Student: What is the target, and where does the antibody Fv sit?

Tutor: It is pyrroline-5-carboxylate reductase, an enzyme of proline synthesis, possibly just one domain of it. The site is a helix and its neighboring strands and loops. All structures and binding effects here are inferred by computation, not observed.

Student: The target sequence is: MKATLSQAISTKLFVSILAGTTLEVLKQVGSVADLITLQCKIQFGKLCEVITGARVIRVMANTPMLVGAGVSVYAGGHNATSEDLTMVGSLLSVVGISEMVPEYLINAAGALAGCGPAFVYIIIEALSDGAVKMGLPRAMATQFSAQTVLGAAKMVLQTGKHPAQLKDEVCSAGGSTITGVHAMECGGVRNALMNAVEAAAIRSAELCPKK

The starting design is: VH: QVQLVQSGAEVKKPGASVKVSCKASGYTYTSYFISWVRQAPGQGLEWMGVIHSDGKPSYAQKLQGRVTMTTDTSTSTAYMELRSLRSDDTAVYYCARWRNGGLDVWGQGTTVTVSS VL: DIQMTQSPSSLSASVGDRVTITCRASEDILMVLSWYQQKPGKAPKLLIYAARRLQTGVPSRFSGSGSGTDFTLTISSLQPEDFATYYCQQLLTSHTFGQGTKLEIK

The predicted pose of the binder on its target:
Amino acid sequence: MKATLSQAISTKLFVSILAGTTLEVLKQVGSVADLITLQCKIQFGKLCEVITGARVIRVMANTPMLVGAGVSVYAGGHNATSEDLTMVGSLLSVVGISEMVPEYLINAAGALAGCGPAFVYIIIEALSDGAVKMGLPRAMATQFSAQTVLGAAKMVLQTGKHPAQLKDEVCSAGGSTITGVHAMECGGVRNALMNAVEAAAIRSAELCPKK
Amino acid sequence: QVQLVQSGAEVKKPGASVKVSCKASGYTYTSYFISWVRQAPGQGLEWMGVIHSDGKPSYAQKLQGRVTMTTDTSTSTAYMELRSLRSDDTAVYYCARWRNGGLDVWGQGTTVTVSS
Amino acid sequence: DIQMTQSPSSLSASVGDRVTITCRASEDILMVLSWYQQKPGKAPKLLIYAARRLQTGVPSRFSGSGSGTDFTLTISSLQPEDFATYYCQQLLTSHTFGQGTKLEIK
């Protein structure tokens, strides 16, 4: 049956398998707190109370999985089998990259993956606004900004080069790129992004039920 | 760079057991999966099972009851033990890392020969 | 267990040819399928995972396609180093392999 290959069916399969929930109880994936709450309340909370050793897998994924470019992390409870975990990881790899992490890293990884798309949407908007200020029509500015971010991300993933090396390779001596980079440094962009990840991770931990 | 190094070749008699080791190096993660795959001479690949670094294995149904997979996290080493050996267990035994939906790093293989 | 059947069992081809190898699953495995290359006396090498995603370091002449039960590995322009045996593997449950396809020089 090919119904699981559509975007909507792929999302439902992902939530159903990971949470062990019925198909009628689906939440949008992309928030660590929402995903953990859904799992605990609907399927494994009930099974744990009835069956000793009930299997639980905690998952955080992000909304770009809807376009096959997601980031997912997962952790197994003490009852999950290795085959349970590889099934979950293999399904997640269809719609993006996936990694099993120790449970204590779910909040930090979740903040980056779950909240990170919003941070990047702001970056795309800022680049687009800058281009509009310099005379590009809005539609072109937004399209070019999104494609530039996509291309830069692909360069990092596909070449394996450190982002600093890739950045330097674009900067000619005394050129426009290094001038723009200097303006970004003066604006504290590194500090802003580091603080955003930290704030999101702290808030994610606050919303989680205590261990 | 991740590398998997397996123990050396073994010759065993029918009814004996064999235990193959698989030592991982270059791993940066605290958790990992190791799959075991064997290949009889002139034959295809046969999946045997998978174990997570915390020691929770899953086995191929054909081998259930004869195989035990374990890990030792202090030495980054996975083990596969096959008991009650038969001549059709003669094969090259591989360990391989499962990651992101594939077996992306393989050991060099361990030849196990079962003969009288 | 989910059975994986490869076609053809073997084929002969020349350098520069486009080569297609198929793999059929006995049940719907969605896109949870990987492809491997194995040369004599060596361990297999991962080429494709999740049916169509290229593993890092694998040449772009390799591509994977398919979903559900029918899957294809394509080599767009065969190179001398591509003569090997190719295996598919489903990783939904019990992680079974296909029986292999031997690709030989014509």
């Amino acid at each position: 049956m090919k119904a699981t290959l559509s975007q909507a069916i792929s999302t439902k399969l992902f939530v159903s398998i990971l949470a062990g929930t019925t198909l009628e109880v689906l939440k949008q994936v992309g928030s660590v707190a929402d995903l953990i709450t859904l799992q605990c309340k609907i399927q494994f909370g009930k099974l744990c109370e009835v069956i000793t050793g009930a299997r639980v897998i905690r998952v955080m994924a992000n909304t770009p999985m809807l376009v096959g470019a997601g980031v997912s992390v997962y952790a197994g409870g003490h009852n999950a089998t290795s085959e349970d975990l590889t099934m979950v990881g293999s399904l997640l790899s269809v719609v993006g990259i996936s990694e099993m992490v120790p449970e204590y890293l779910i909040n930090a990884a979740g903040a980056l993956a779950g909240c990170g798309p919003a941070f990047v949407y702001i970056i795309i908007e800022a680049l687009s606004d800058g281009a509009v200020k310099m005379g590009l029509p809005r539609a072109m500015a937004t399209q070019f900004s999104a494609q530039t971010v996509l291309g830069a991300a692909k360069m990092v993933l596909q070449t394996g080069k450190h982002p600093a090396q890739l950045k330097d390779e674009v900067c000619s001596a005394g050129g426009s790129t290094i001038t723009g980079v200097h303006a970004m440094e003066c604006g504290g962009v590194r500090n802003a992004l580091m603080n955003a990840v930290e704030a999101a991770a702290i808030r994610s931990a606050e919303l989680c039920p205590k261990k | 760079q991740v590398q998997l190094v397996q123990s050396g070749a073994e010759v065993k008699k029918p009814g004996a057991s064999v235990k193959v080791s698989c030592k991982a190096s270059g791993y940066t993660y605290t958790s990992y999966f190791i799959s075991w795959v064997r290949q009889a001479p002139g034959q295809g690949l046969e999946w045997m099972g998978v174990i997570h670094s915390d020691g929770k294995p899953s086995y191929a149904q054909k081998l259930q009851g004869r195989v035990t997979m374990t890990t030792d996290t202090s030495t980054s080493t996975a083990y596969m033990e096959l008991r009650s050996l038969r001549s059709d267990d003669t094969a090259v035994y591989y360990c391989a890392r499962w990651r992101n939906g594939g077996l992306d790093v393989w050991g060099q293989g361990t030849t196990v020969t079962v003969s009288s | 267990d989910i059975q994986m059947t490869q076609s053809p069992s073997s084929l002969s081809a020349s350098v520069g040819d486009r080569v297609t190898i198929t793999c059929r699953a006995s049940e719907d495995i969605l896109m949870v399928l990987s492809w491997y290359q194995q040369k004599p006396g060596k361990a297999p090498k991962l080429l494709i995972y999740a049916a169509r995603r290229l593993q890092t370091g694998v040449p772009s002449r390799f591509s994977g396609s398919g979903s559900g039960t029918d899957f294809t590995l394509t080599i767009s322009s065969l190179q001398p180093e591509d003569f090997a045996t190719y295996y598919c593997q489903q990783l939904l449950t019990s992680h079974t392999f296909g029986q292999g396809t031997k690709l030989e020089i014509k």

I number each chain sequentially, marking antibody residues H: or L: and leaving target residues unprefixed. The start is our reference until a mutant surpasses it. What about alanine in place of H:Arg99 and proline in place of L:Leu92?

Tutor: The arginine forms a salt bridge with Glu99, and the leucine rests against Leu91. Predicted affinity decreases sharply. Alanine holds no steady contact and proline only grazes Glu83 and Met87, so either loss could be responsible.

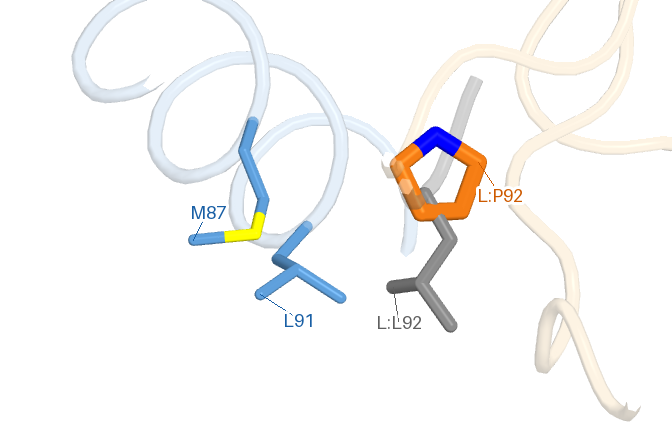
Proline in place of L:Leu92 near Met87 and Leu91, with the old side chain gray, the new orange and target residues blue. In every panel, a dashed line is a polar contact in that particular model; only those that persist from model to model count as bonds in the text.

Student: Valine in place of H:Phe33, and threonine in place of L:Leu92?

Tutor: The phenylalanine covers Leu85, Thr86 and Met100, while the leucine meets Leu91. This mutant is inferior by the score. Valine keeps only Met100 and threonine loses Leu91, suggesting too little nonpolar contact.

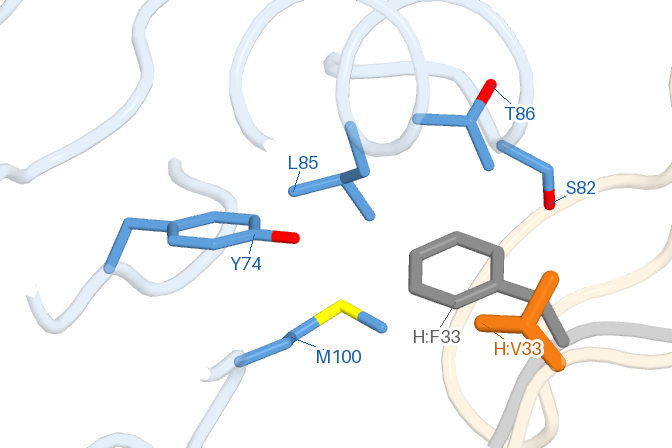
Valine in place of H:Phe33, near Leu85, Thr86 and Met100.

Student: Glutamine in place of H:Asn100, and phenylalanine in place of L:Leu30?

Tutor: The asparagine hydrogen-bonds to Ser98; the leucine hardly reaches Leu91. Predicted affinity increases, making this the reference. Glutamine bonds to Ser93 and Glu99 and lies against Ile97, while phenylalanine packs against Leu91. Greater reach may help at either position.

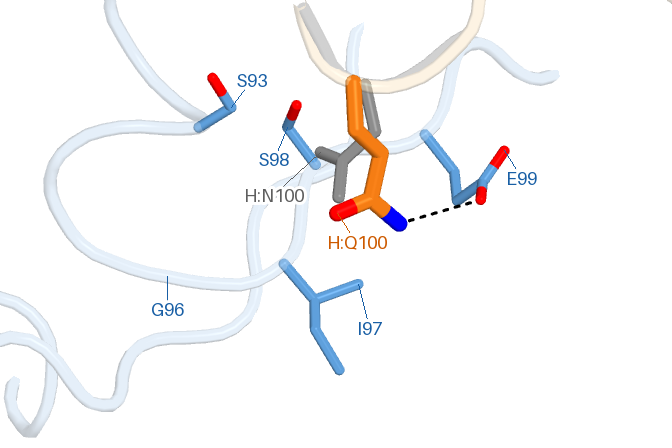
Glutamine in place of H:Asn100, near Ser93, Ile97, Ser98 and Glu99.

Student: Tyrosine in place of H:Phe33, alanine in place of H:Ile51, and glutamine in place of L:Leu92?

Tutor: The originals respectively cover Leu85, Thr86 and Met100, brush Ser82, and contact Met87 and Leu91. The result is far inferior by the score. Tyrosine and alanine preserve their contacts, but glutamine gives up the nonpolar packing, one plausible cause.

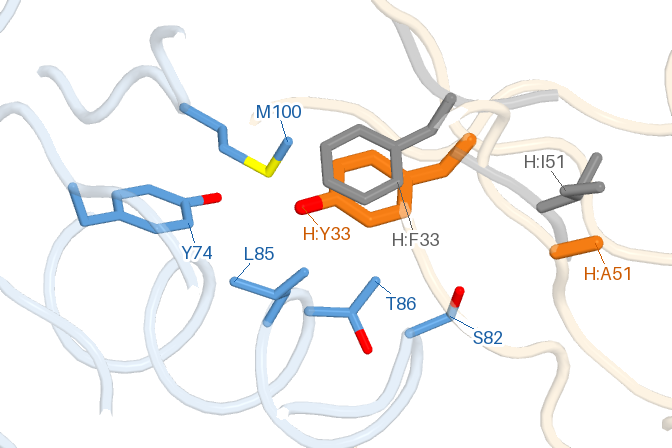
Tyrosine in place of H:Phe33 and alanine in place of H:Ile51, near Ser82, Leu85, Thr86 and Met100.

Student: Alanine in place of H:Gln100, and tryptophan in place of L:Arg53?

Tutor: The glutamine engages Ser93, Ile97 and Glu99; the arginine bonds to Ser93's backbone. Predicted affinity decreases. Tryptophan bonds to the backbone of Ser93 and Val94, so alanine's shortened reach seems the likelier cost.

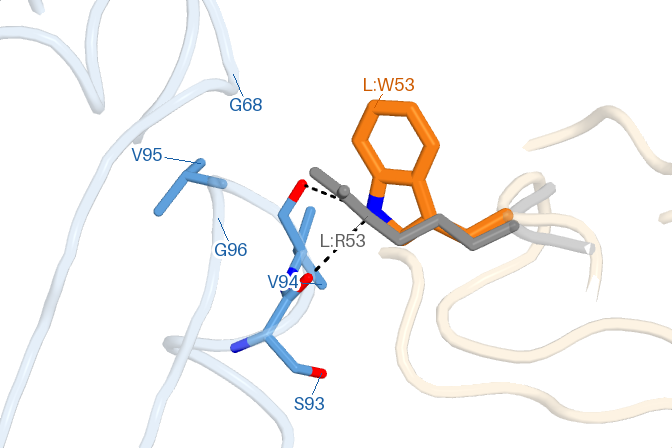
Tryptophan in place of L:Arg53, near Ser93 and Val94.

Student: Aspartate in place of H:His52, alanine in place of H:Ser58, and glutamine in place of H:Trp98?

Tutor: The histidine contacts Ser82 and Met100, the serine bonds to Glu83's backbone, and the tryptophan lies across Thr86, Gly89 and Ser90. Predicted affinity decreases greatly. No reliable binding arrangement emerges, so contacts cannot explain why.

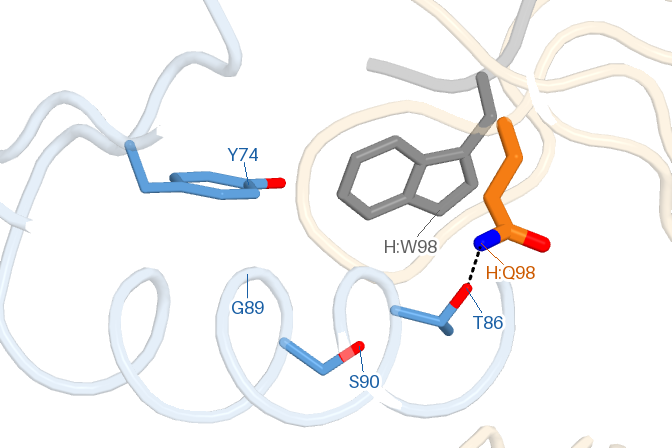
Glutamine in place of H:Trp98, with Thr86, Gly89 and Ser90.

Student: Glycine in place of H:Ser58, and histidine in place of H:Gln100?

Tutor: The serine holds Glu83; the glutamine meets Ser93, Ile97 and Glu99. By the score, this is inferior. Histidine keeps Ile97 and Glu99, trading Ser93 for Ser98. Glycine lacks a hydroxyl and loses the Glu83 bond, which may matter more.

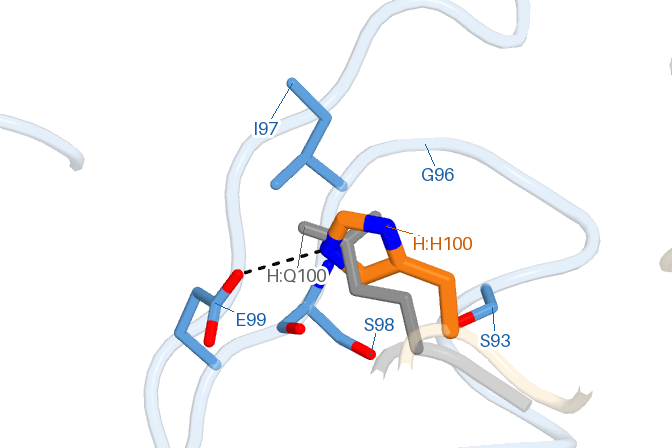
Histidine in place of H:Gln100, near Ile97, Ser98 and Glu99.

Student: Histidine in place of L:Ala50, and aspartate in place of L:Ser94?

Tutor: The alanine touches Val94, and the serine's backbone bonds to Glu83. Predicted affinity decreases. Histidine bonds to Ser93 but leaves Val94. Aspartate keeps the backbone bond, yet its negative charge probably repels Glu83.

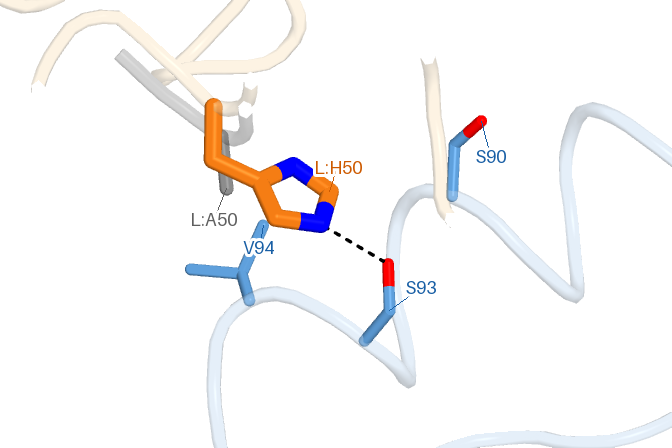
Histidine in place of L:Ala50, near Ser93 and Val94.

Student: Alanine in place of H:His52, and tyrosine in place of H:Trp98?

Tutor: The histidine meets Ser82 and Met100; the tryptophan spans Thr86, Gly89 and Ser90. This mutant is superior by the score and becomes the reference. Alanine retains the backbone bond to Ser82. Tyrosine still packs against Thr86 and adds hydrogen bonds to Thr86 and Ser90, so its hydroxyl may suit this polar patch.

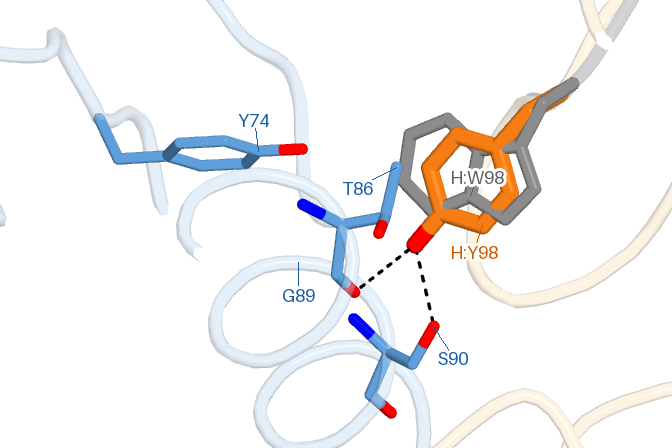
Tyrosine in place of H:Trp98, near Thr86, Gly89 and Ser90.

Student: Isoleucine in place of H:Tyr29, and aspartate in place of both H:Ser31 and H:Ser58?

Tutor: In order, these skim Glu99, touch Met100 and bond to Glu83. Predicted affinity decreases. Isoleucine grazes Leu105, and H:Asp31 keeps Met100. H:Asp58 adds bonds to Thr81 and Ser82, but repulsion from Glu83 may outweigh them.

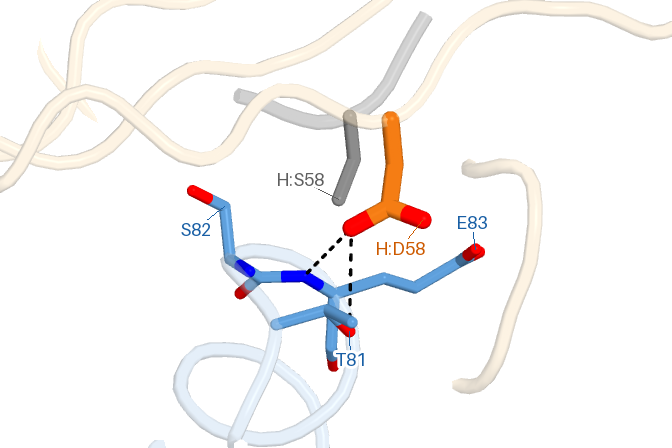
Aspartate in place of H:Ser58, near Thr81, Ser82 and Glu83.

Student: Arginine in place of H:Tyr29, and valine in place of L:Leu91?

Tutor: The tyrosine skims Glu99, and the leucine brushes Thr86, Met87 and Ser90. Predicted affinity is essentially unchanged, so the reference stays. Valine's backbone bonds to Ser90. Arginine forms a salt bridge with Glu99, but H:Gln100 loses its bond there, perhaps cancelling the gain.

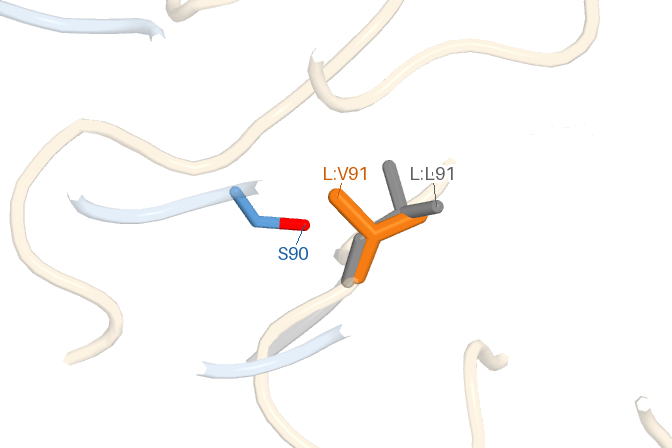
Valine in place of L:Leu91, beside Ser90.

Student: Isoleucine in place of H:Phe33, tryptophan in place of L:Leu91, and arginine in place of L:Thr93?

Tutor: The phenylalanine covers Leu85, Thr86 and Met100, the leucine has only glancing contacts, and the threonine bonds to Glu83. Predicted affinity increases, and all three enter the reference. Isoleucine keeps Thr86 and Met100, while arginine scarcely meets Glu83. Tryptophan packs against Thr86 and Ser90, plausibly filling spare room, though its contribution is not isolated.

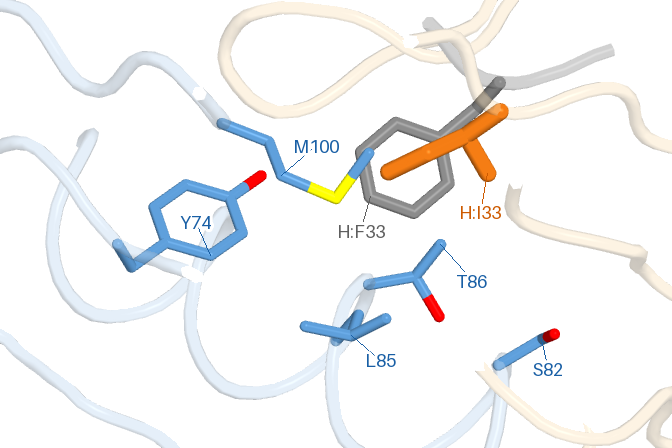
Isoleucine in place of H:Phe33, near Leu85, Thr86 and Met100.

Student: Arginine in place of H:Tyr29, tryptophan in place of H:Tyr98, and valine in place of L:Leu92?

Tutor: H:Tyr29 now has no stable contact, H:Tyr98 bonds to Thr86 and Ser90, and the leucine packs against Met87. The combination is inferior by the score. Arginine only brushes Glu99, and valine Met87. Tryptophan packs without hydrogen bonds, again suggesting that tyrosine's hydroxyl matters.

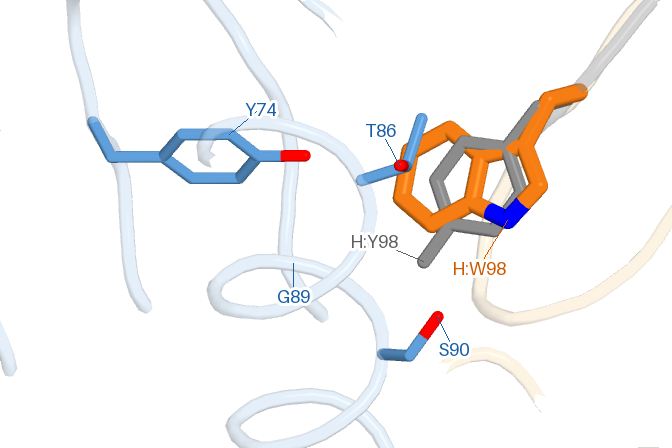
Tryptophan in place of H:Tyr98, near Thr86, Gly89 and Ser90.

Student: Leucine in place of H:Ile51, and arginine in place of both H:Tyr98 and H:Gln100?

Tutor: The isoleucine grazes Ser82, the tyrosine bonds to Thr86 and Ser90, and the glutamine now contacts Gly96, Ile97 and Ser98. Predicted affinity decreases. Leucine changes little, H:Arg98 still bonds to both partners, and H:Arg100 forms a salt bridge with Glu99. Contacts offer no clear explanation, although three consecutive arginines may crowd positive charge.

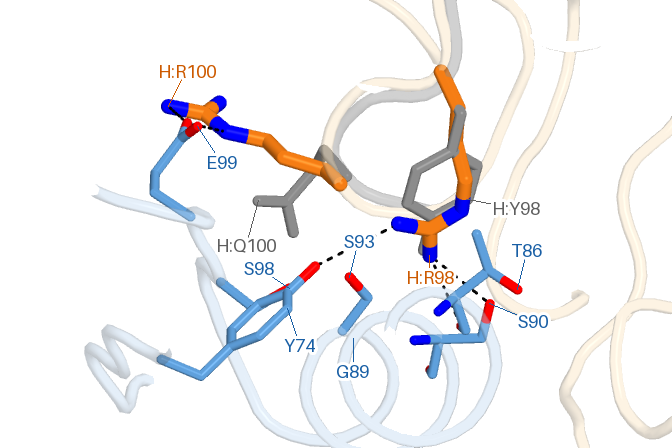
Arginine in place of H:Tyr98 and H:Gln100, near Thr86, Ser90, Ser93 and Glu99.

Student: Aspartate in place of H:Gly55, and proline in place of H:Gly101?

Tutor: The first glycine's backbone bonds to Ser82; the second lightly touches Ser90 and Ser93. This mutant is far inferior by the score. Aspartate meets Leu85 and proline packs against both Ser90 and Ser93, but backbone bonds to Ser82 and, from H:Lys56, to Ala80 disappear. The loops may need glycine's conformational freedom.

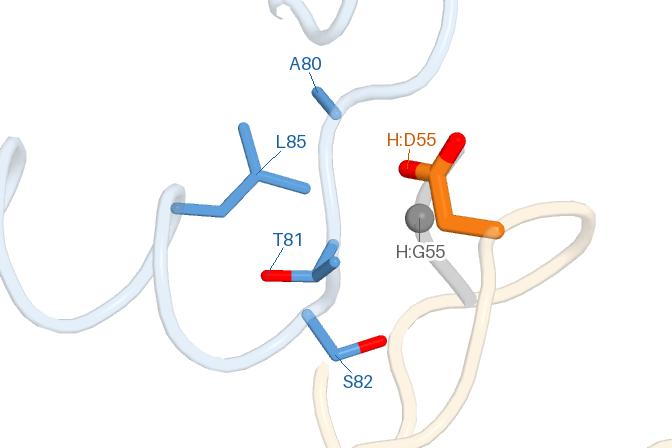
Aspartate in place of H:Gly55, near Ala80, Ser82 and Leu85.

Student: Leucine in place of L:Phe30, and phenylalanine in place of L:Leu92?

Tutor: L:Phe30 now rests on Val25 and Val94, and L:Leu92 on Met87. The mutant is about level by the score, and the reference stands. Both replacements make only faint contacts, so that packing may be dispensable here.

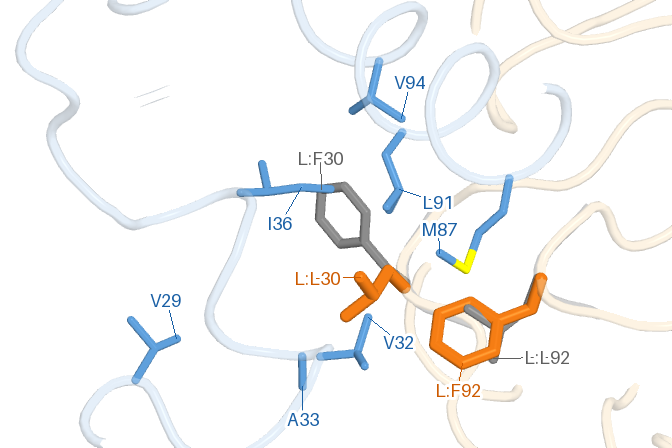
Leucine in place of L:Phe30 and phenylalanine in place of L:Leu92, near Val32, Met87, Leu91 and Val94.

Student: Which design is best overall?

Tutor: The one carrying H:Ile33, H:Ala52, H:Tyr98, H:Gln100, L:Phe30, L:Trp91 and L:Arg93. It is far superior to the start by the score, with a confidently predicted interface: VH: QVQLVQSGAEVKKPGASVKVSCKASGYTYTSYIISWVRQAPGQGLEWMGVIASDGKPSYAQKLQGRVTMTTDTSTSTAYMELRSLRSDDTAVYYCARYRQGGLDVWGQGTTVTVSS VL: DIQMTQSPSSLSASVGDRVTITCRASEDIFMVLSWYQQKPGKAPKLLIYAARRLQTGVPSRFSGSGSGTDFTLTISSLQPEDFATYYCQQWLRSHTFGQGTKLEIK

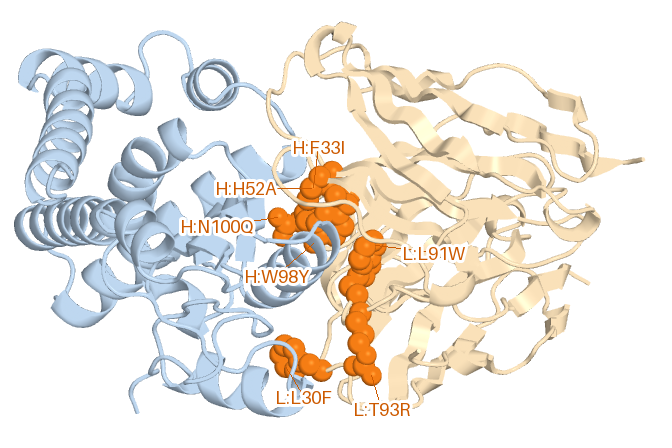
The final complex, with the target pale blue, the binder pale orange and side chains differing from the start as orange spheres.

Student: What does this target want from a binder?

Tutor: Substitutions came in groups, so individual preferences remain inferences. The predictions favor large rings against Thr86 and Ser90: hydrogen-bonding tyrosine at H:98 and tryptophan at L:91. They favor arginine at H:99 facing Glu99, glutamine at H:100 along Gly96 to Ser98, and serine at H:58 bonding to Glu83's backbone. Nonpolar side chains suit H:33 near Met100, L:50 near Val94 and L:92 near Met87, while the backbone of H:52, H:55 and H:56 holds Ser82. They disfavor acidic residues beside Glu83, polar or smaller residues at L:92, and replacing H:Gly55 and H:Gly101 together.